Designing a nanobody against RelE

The target is the addiction module toxin RelE from Collinsella: MTRLIFSDTFVDALADVQSERVYQRIITLVSYLEHMPEMGSPDVPEAARRRFGEGARKLVASPFDVLYLYDADRDEVHVDGLVHQRAL

The starting nanobody, numbered sequentially along its chain, is: QVQLVESGGGLVQAGGSLRLSCAASGSIFSFLTMGWYRQAPGKQRELVAAISLSGRINYADSVKGRFTLSRDNAKNTVYLQMNSLKPEDTAVYYCNVKRYGDYWGQGTQVTVSS

The predicted pose of the binder on its target:
């Protein structure tokens, strides 16, 4: 079972989400990473790859993207960012 | 709906240890902060310790160095290890989880005898 590791940056951004429905969508999608760590899209903008790493993947929970990295050697997902789609 | 199941309270001599646990039903990601508050007779409820989803922990000054909070996201459970217990730690301890409001357990009694 893949271990999920959350950055302070992600947690602080998640706490600022104003819509309960969007909040629930984010946590539902992130929870899937425990079983499907590679489900996120690798189609991540250059700015986000520079910020979060070349192997970064995204989960789409409009109006936000969740940015994460999967470390296959350790079987860990690092959930590092929650970014408004217009800010990328 | 969140259900909180608290355990681990009881009677212990001063200097002793107890371990409280609180298991929450539902998605672990619904709870940005999990932790413990306590209330002694005639006193206001006070924060003891709280832990965020990222593992960032905040302790009350009165328990720093003696109490350790940990979180097991896989089990949806938070633990409070209480060491070097003192009679002034006697209180009802309440599990608390936060997101769009506070959810509280029913409380578990901790009594520390001299």
């Amino acid at each position: 079972m893949t271990r999920l590791i959350f950055s302070d940056t992600f947690v602080d951004a998640l706490a600022d989400v104003q819509s309960e429905r969007v909040y629930q969508r984010i946590i539902t999608l992130v929870s899937y990473l425990e079983h499907m760590p590679e489900m996120g899209s690798p189609d991540v903008p250059e700015a986000a790859r520079r910020r979060f790493g070349e192997g970064a993947r995204k989960l789409v929970a409009s109006p936000f993207d969740v940015l994460y990295l999967y470390d296959a050697d350790r079987d860990e997902v690092h959930v590092d960012g929650l970014v408004h789609q217009r800010a990328l | 709906q969140v259900q909180l199941v608290e355990s681990g309270g009881g009677l212990v001599q001063a200097g002793g240890s107890l371990r409280l646990s609180c298991a929450a039903s539902g998605s672990i990601f619904s709870f940005l902060t999990m932790g413990w508050y306590r209330q002694a007779p005639g006193k206001q409820r006070e924060l003891v310790a709280a832990i965020s989803l990222s593992g960032r922990i905040n302790y009350a000054d009165s328990v720093k160095g003696r109490f350790t909070l940990s979180r097991d996201n896989a089990k949806n459970t938070v633990y409070l290890q209480m060491n070097s217990l003192k009679p002034e730690d006697t209180a009802v301890y309440y599990c608390n989880v936060k997101r769009y409001g506070d959810y509280w357990g029913q409380g578990t009694q901790v009594t520390v005898s001299s």

Every structure and binding effect described here is computed, and none is measured.

1. We begin with T33S in the nanobody's CDR1, where T33 makes no steady contact with RelE. Predicted binding is improved, and this mutant becomes the parent sequence. S33 makes no steady contact either. Elsewhere, nanobody R99 gains a hydrogen bond to target Q24, while F29 loses target S31 and R56 loses its salt bridge to target D12. Any benefit is presumably indirect.

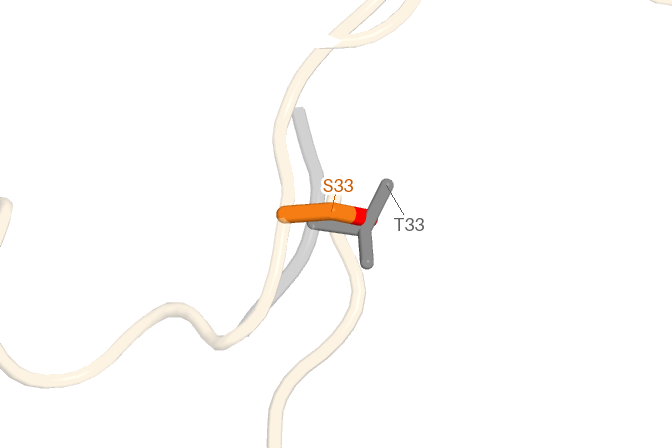
T33S has no target residue close enough to draw; close-ups show old side chains in gray, new ones in orange and target residues in blue. In every panel, a dashed line is a polar contact in that particular model; the text counts only contacts that most of the models share.

2. L53W replaces a CDR2 leucine that rests against target F6 and V11. Predicted binding is sharply reduced, so the parent stays. No reliable pose emerges, perhaps because this hydrophobic patch lacks room for an indole ring.

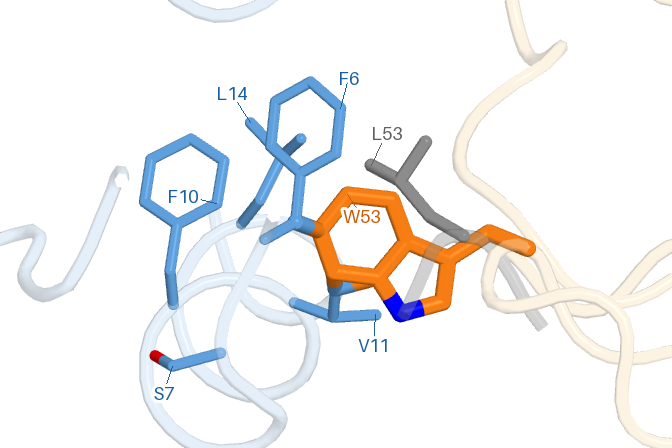
L53W with target F6, F10, V11 and L14.

3. Next come L32G and Y100E. In CDR1, L32 touches target L14, A15 and Y23; in CDR3, Y100 hydrogen-bonds to the backbone of target Q18 and lies against Q18, S19, E20 and Y23. The mutant is far inferior by the score and is dropped. Its placement is uncertain. Glycine gives up hydrophobic contact and glutamate could repel target E20, so either may be responsible.

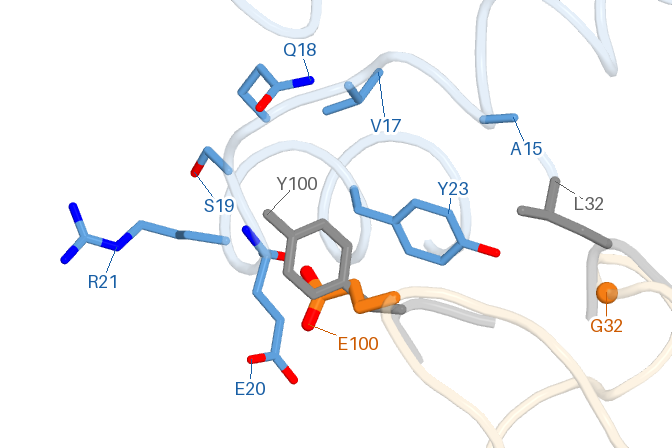
L32G and Y100E overlaid on the parent's pose, with target A15, Q18, E20 and Y23.

4. L32V alone changes the leucine facing target L14, A15 and Y23. It is predicted to weaken binding greatly, and we keep the parent. The complex cannot be modelled with confidence. Valine is hydrophobic too, so leucine's reach and shape probably matter.

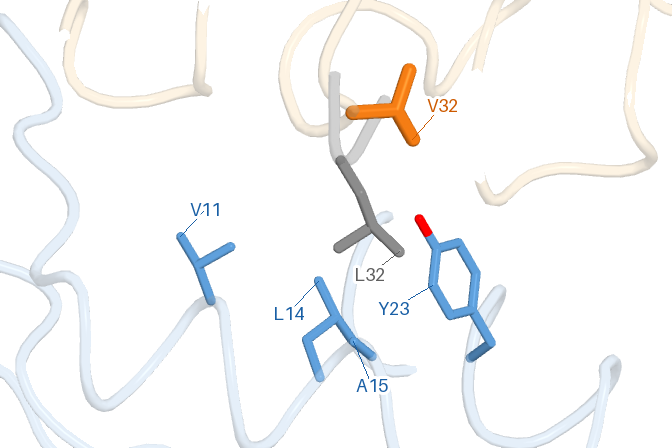
L32V overlaid on the parent's pose, near target L14, A15 and Y23.

5. Now we pair S54P with Y100N. In CDR2, S54 touches and hydrogen-bonds to target D8, while Y100 lies along target Q18 to E20 and Y23. Predicted binding is much reduced, and the pair is discarded. There is no dependable pose. Proline removes the hydroxyl and constrains the loop, while asparagine offers less nonpolar surface; we cannot separate the effects.

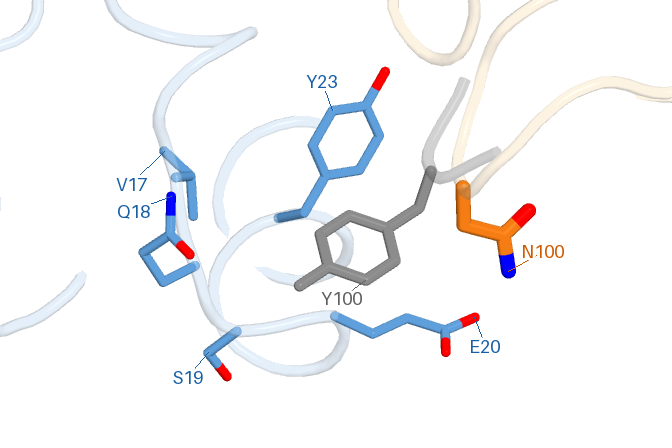
Y100N overlaid on the parent's pose, beside target Q18, S19, E20 and Y23.

6. S54D and R56I alter two CDR2 partners of target D8, which S54 holds by a hydrogen bond and R56 by a salt bridge. Together they are predicted to weaken binding severely, so the parent stands. The docking is uncertain, plausibly because a negative charge arrives beside D8 just as a positive one leaves.

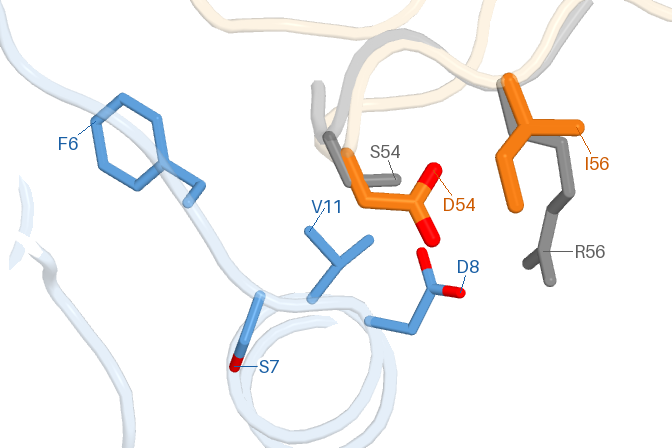
S54D and R56I overlaid on the parent's pose, with target F6, D8 and V11.

7. This mutant combines L53F and R99G. L53 contacts target F6 and V11, and R99, in CDR3, leans on target Y23 and hydrogen-bonds to Q24. By the score it is far inferior, and it is set aside without a credible pose. Phenylalanine may crowd the patch, as suspected for tryptophan, but losing the arginine could be enough.

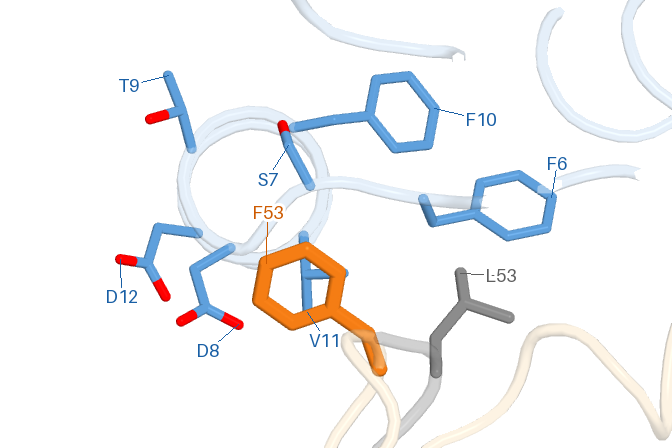
L53F overlaid on the parent's pose, near target F6, F10 and V11.

8. We turn to F29L and S52R. In CDR1, F29 sits against target L4, F6 and E34; in CDR2, S52 has no steady partner. Predicted binding is improved, and both mutations enter the parent sequence. L29 contacts target L4, F6 and S31, while R52 forms salt bridges to target D8 and D12 and touches V11. A long, positive side chain seems well suited to these helical aspartates, though either mutation could contribute.

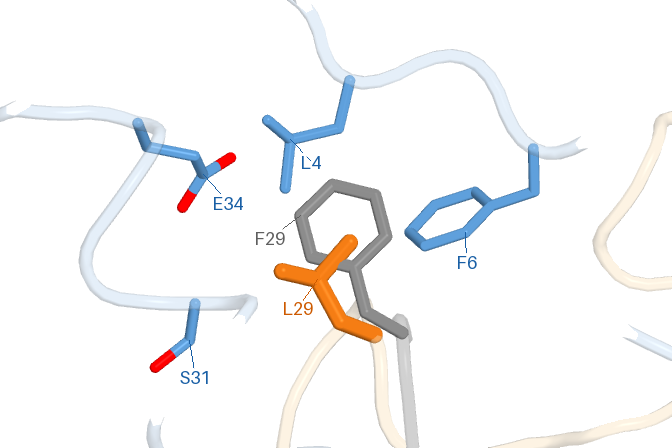
F29L with target L4, F6, S31 and E34.

9. L29S and R52G revisit those positions, where L29 meets target L4, F6 and S31, and R52 meets target D8, D12 and V11. Predicted binding is greatly reduced, and the parent is retained. No convincing pose is found, probably because the smaller residues surrender both hydrophobic contact and charge pairing.

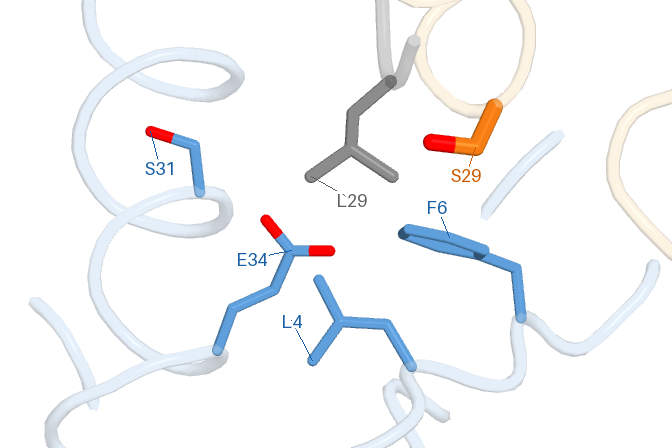
L29S overlaid on the parent's pose, with target L4, F6 and S31.

10. Here L32F accompanies S54P. L32 nestles against target L14, A15 and Y23, and S54 hydrogen-bonds to target D8. The combination is predicted to weaken binding markedly and is not kept. Its pose is unresolved. The ring may fit poorly, but proline also appeared in mutant 5 and could explain both results.

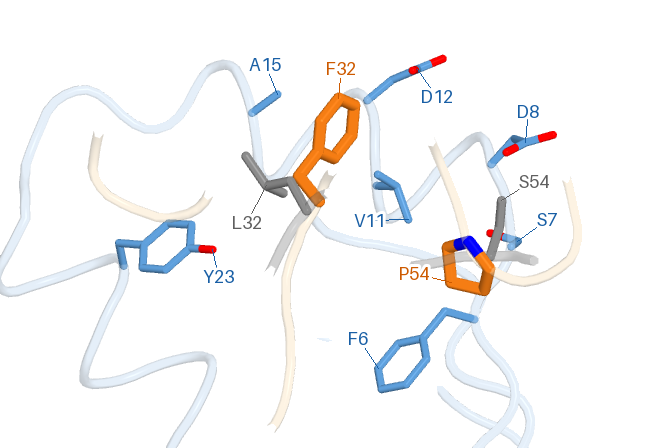
L32F and S54P overlaid on the parent's pose, with target D8, A15 and Y23.

11. R52T changes only the arginine that bridges target D8 and D12 and touches V11. This mutant is inferior by the score, so arginine stays. T52 has no steady target contact, which suggests that arginine's length and charge make a contribution of their own.

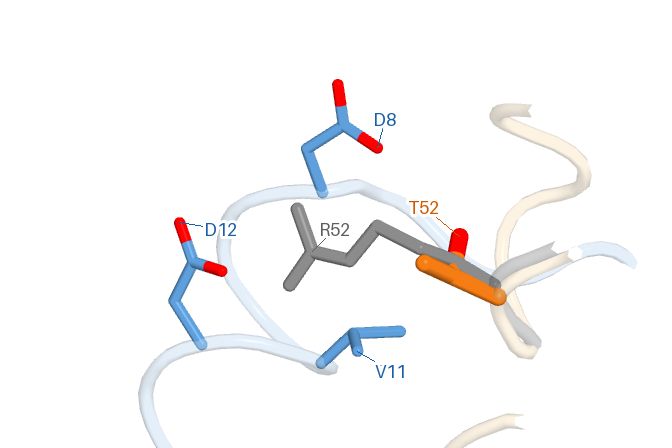
R52T with target D8, V11 and D12.

12. Next are L29I and Y100L. L29 touches target L4, F6 and S31; Y100 hydrogen-bonds to the backbone of target Q18 and contacts Q18, S19 and E20. The pair is predicted to strengthen binding and is carried forward. I29 meets target F6, I27 and S31, and L100 meets target Q18, E20 and Y23, while nanobody L32 loses Y23. Better nonpolar fit may outweigh the lost hydrogen bond, though neither mutation is tested alone.

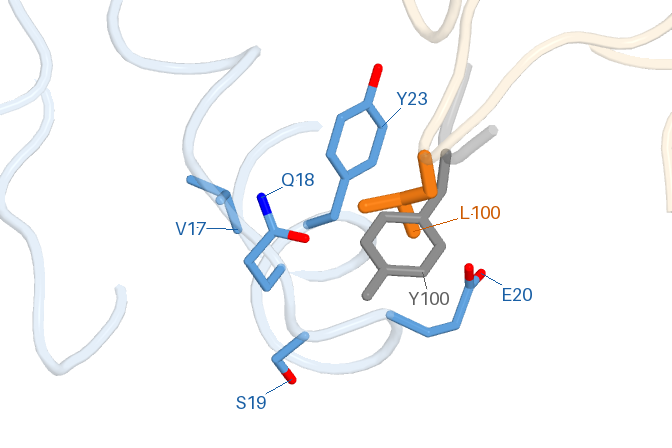
Y100L with target Q18, S19, E20 and Y23.

13. R56K and R99Y replace two arginines. R56 pairs with target D8, while R99 forms a salt bridge to target E20, rests on Y23 and hydrogen-bonds to Q24. Predicted binding is strongly reduced, leaving the parent in place. The pose is unreliable. Lysine keeps its charge and tyrosine does not, so the E20 bridge is one suspect, but lysine's different geometry may also matter.

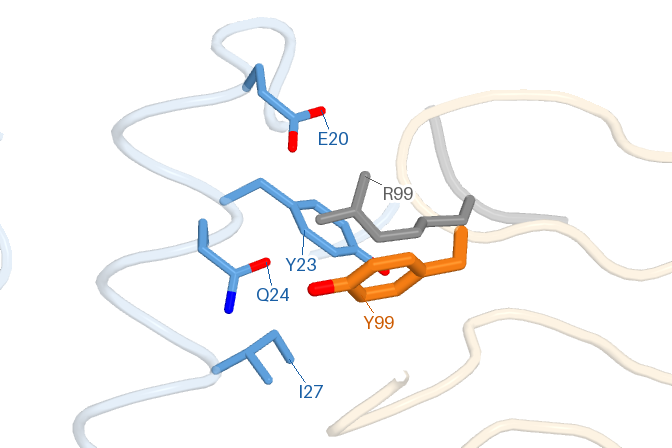
R99Y overlaid on the parent's pose, near target E20, Y23 and Q24.

14. S54R substitutes the serine that hydrogen-bonds to target D8. It is predicted to weaken binding substantially and is rejected. No trustworthy pose appears, even though arginine's charge complements aspartate. This position probably needs a small side chain.

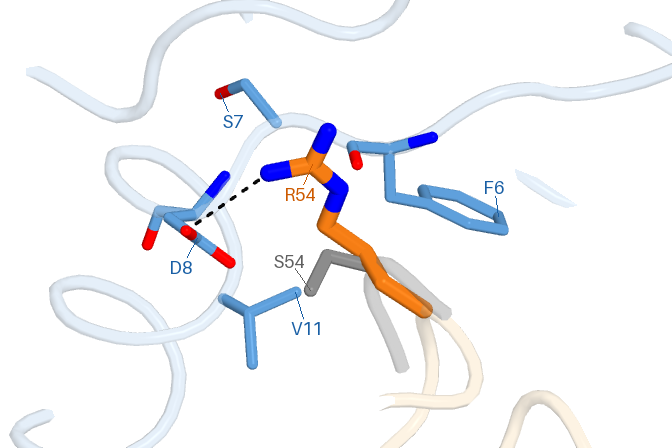
S54R with target F6, S7, D8 and V11.

15. R52N and S54N change the arginine bridging target D8 and D12 and the serine bonded to D8. The mutant is far inferior by the score, and we keep the parent. N52 has no steady contact, while N54 preserves the D8 hydrogen bond and touches target F6. The lost salt bridges likely hurt, and extra bulk at 54 may add to the cost.

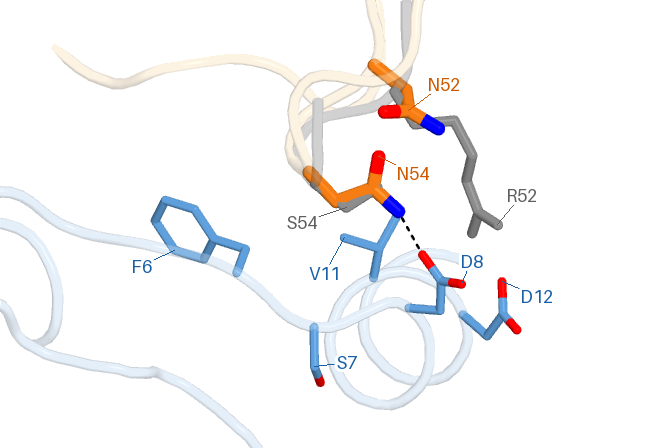
R52N and S54N with target F6, D8, V11 and D12.

16. F31W and S54H alter nanobody F31, a CDR1 residue that only grazes target Y23, and S54, the partner of target D8. Predicted binding is heavily reduced, so neither is adopted. W31 finds no steady partner; H54 keeps the D8 hydrogen bond and touches target F6 and V11. Nanobody S30 loses target I27 and its backbone hydrogen bond to Y23, and R52 loses V11. Either larger ring might displace its neighbours.

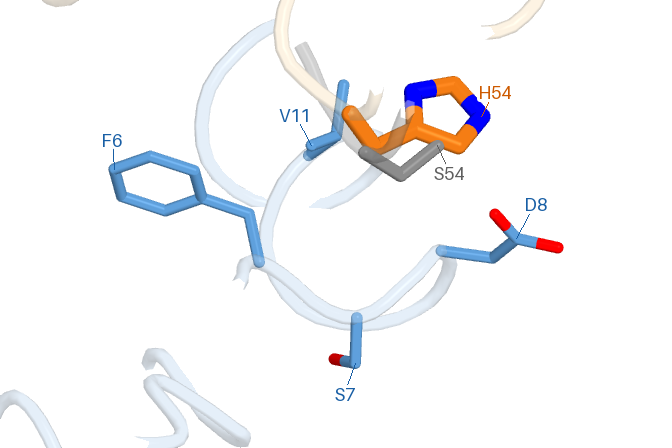
S54H with target F6, S7, D8 and V11.

The best design is mutant 12, which differs from the start by F29I, T33S, S52R and Y100L. Its predicted binding is greatly improved, and its interface is confidently modelled.

Its sequence is: QVQLVESGGGLVQAGGSLRLSCAASGSIISFLSMGWYRQAPGKQRELVAAIRLSGRINYADSVKGRFTLSRDNAKNTVYLQMNSLKPEDTAVYYCNVKRLGDYWGQGTQVTVSS

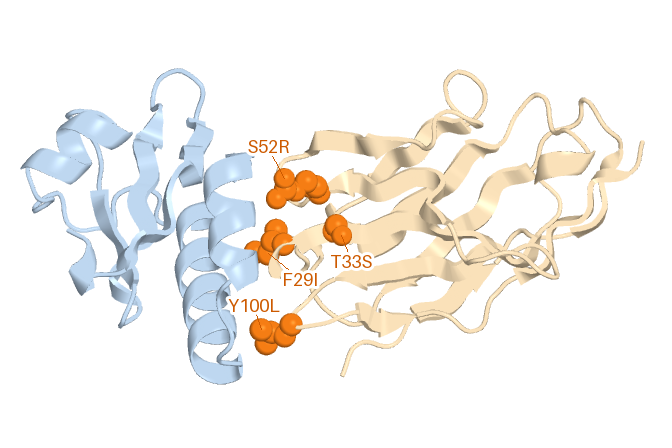
The final complex, with the target in pale blue, the nanobody in pale orange and side chains that differ from the start as orange spheres.

So what does RelE want? On its hydrophobic surface, the predictions favor medium-sized aliphatic side chains: nanobody I29 against target F6 and I27, L32 against L14 and A15, L53 against F6 and V11, and L100 against Y23 and the neighbouring Q18 and E20. Nanobody S30 adds a backbone hydrogen bond to target Y23.

For the acidic residues, they favor arginines: nanobody R52 for target D8 and D12, R56 for D8, and R99 for E20, with further contacts to Y23 and Q24. They also favor small serines at nanobody 54, bonded to target D8, and at 33, which has no steady target contact.

Single mutations argue against valine at nanobody position 32, tryptophan at 53, arginine at 54 and threonine at 52. With less certainty, paired mutations argue against other replacements for S54, removing the arginines at 56 and 99, and placing negative charge near the target's aspartates and glutamate.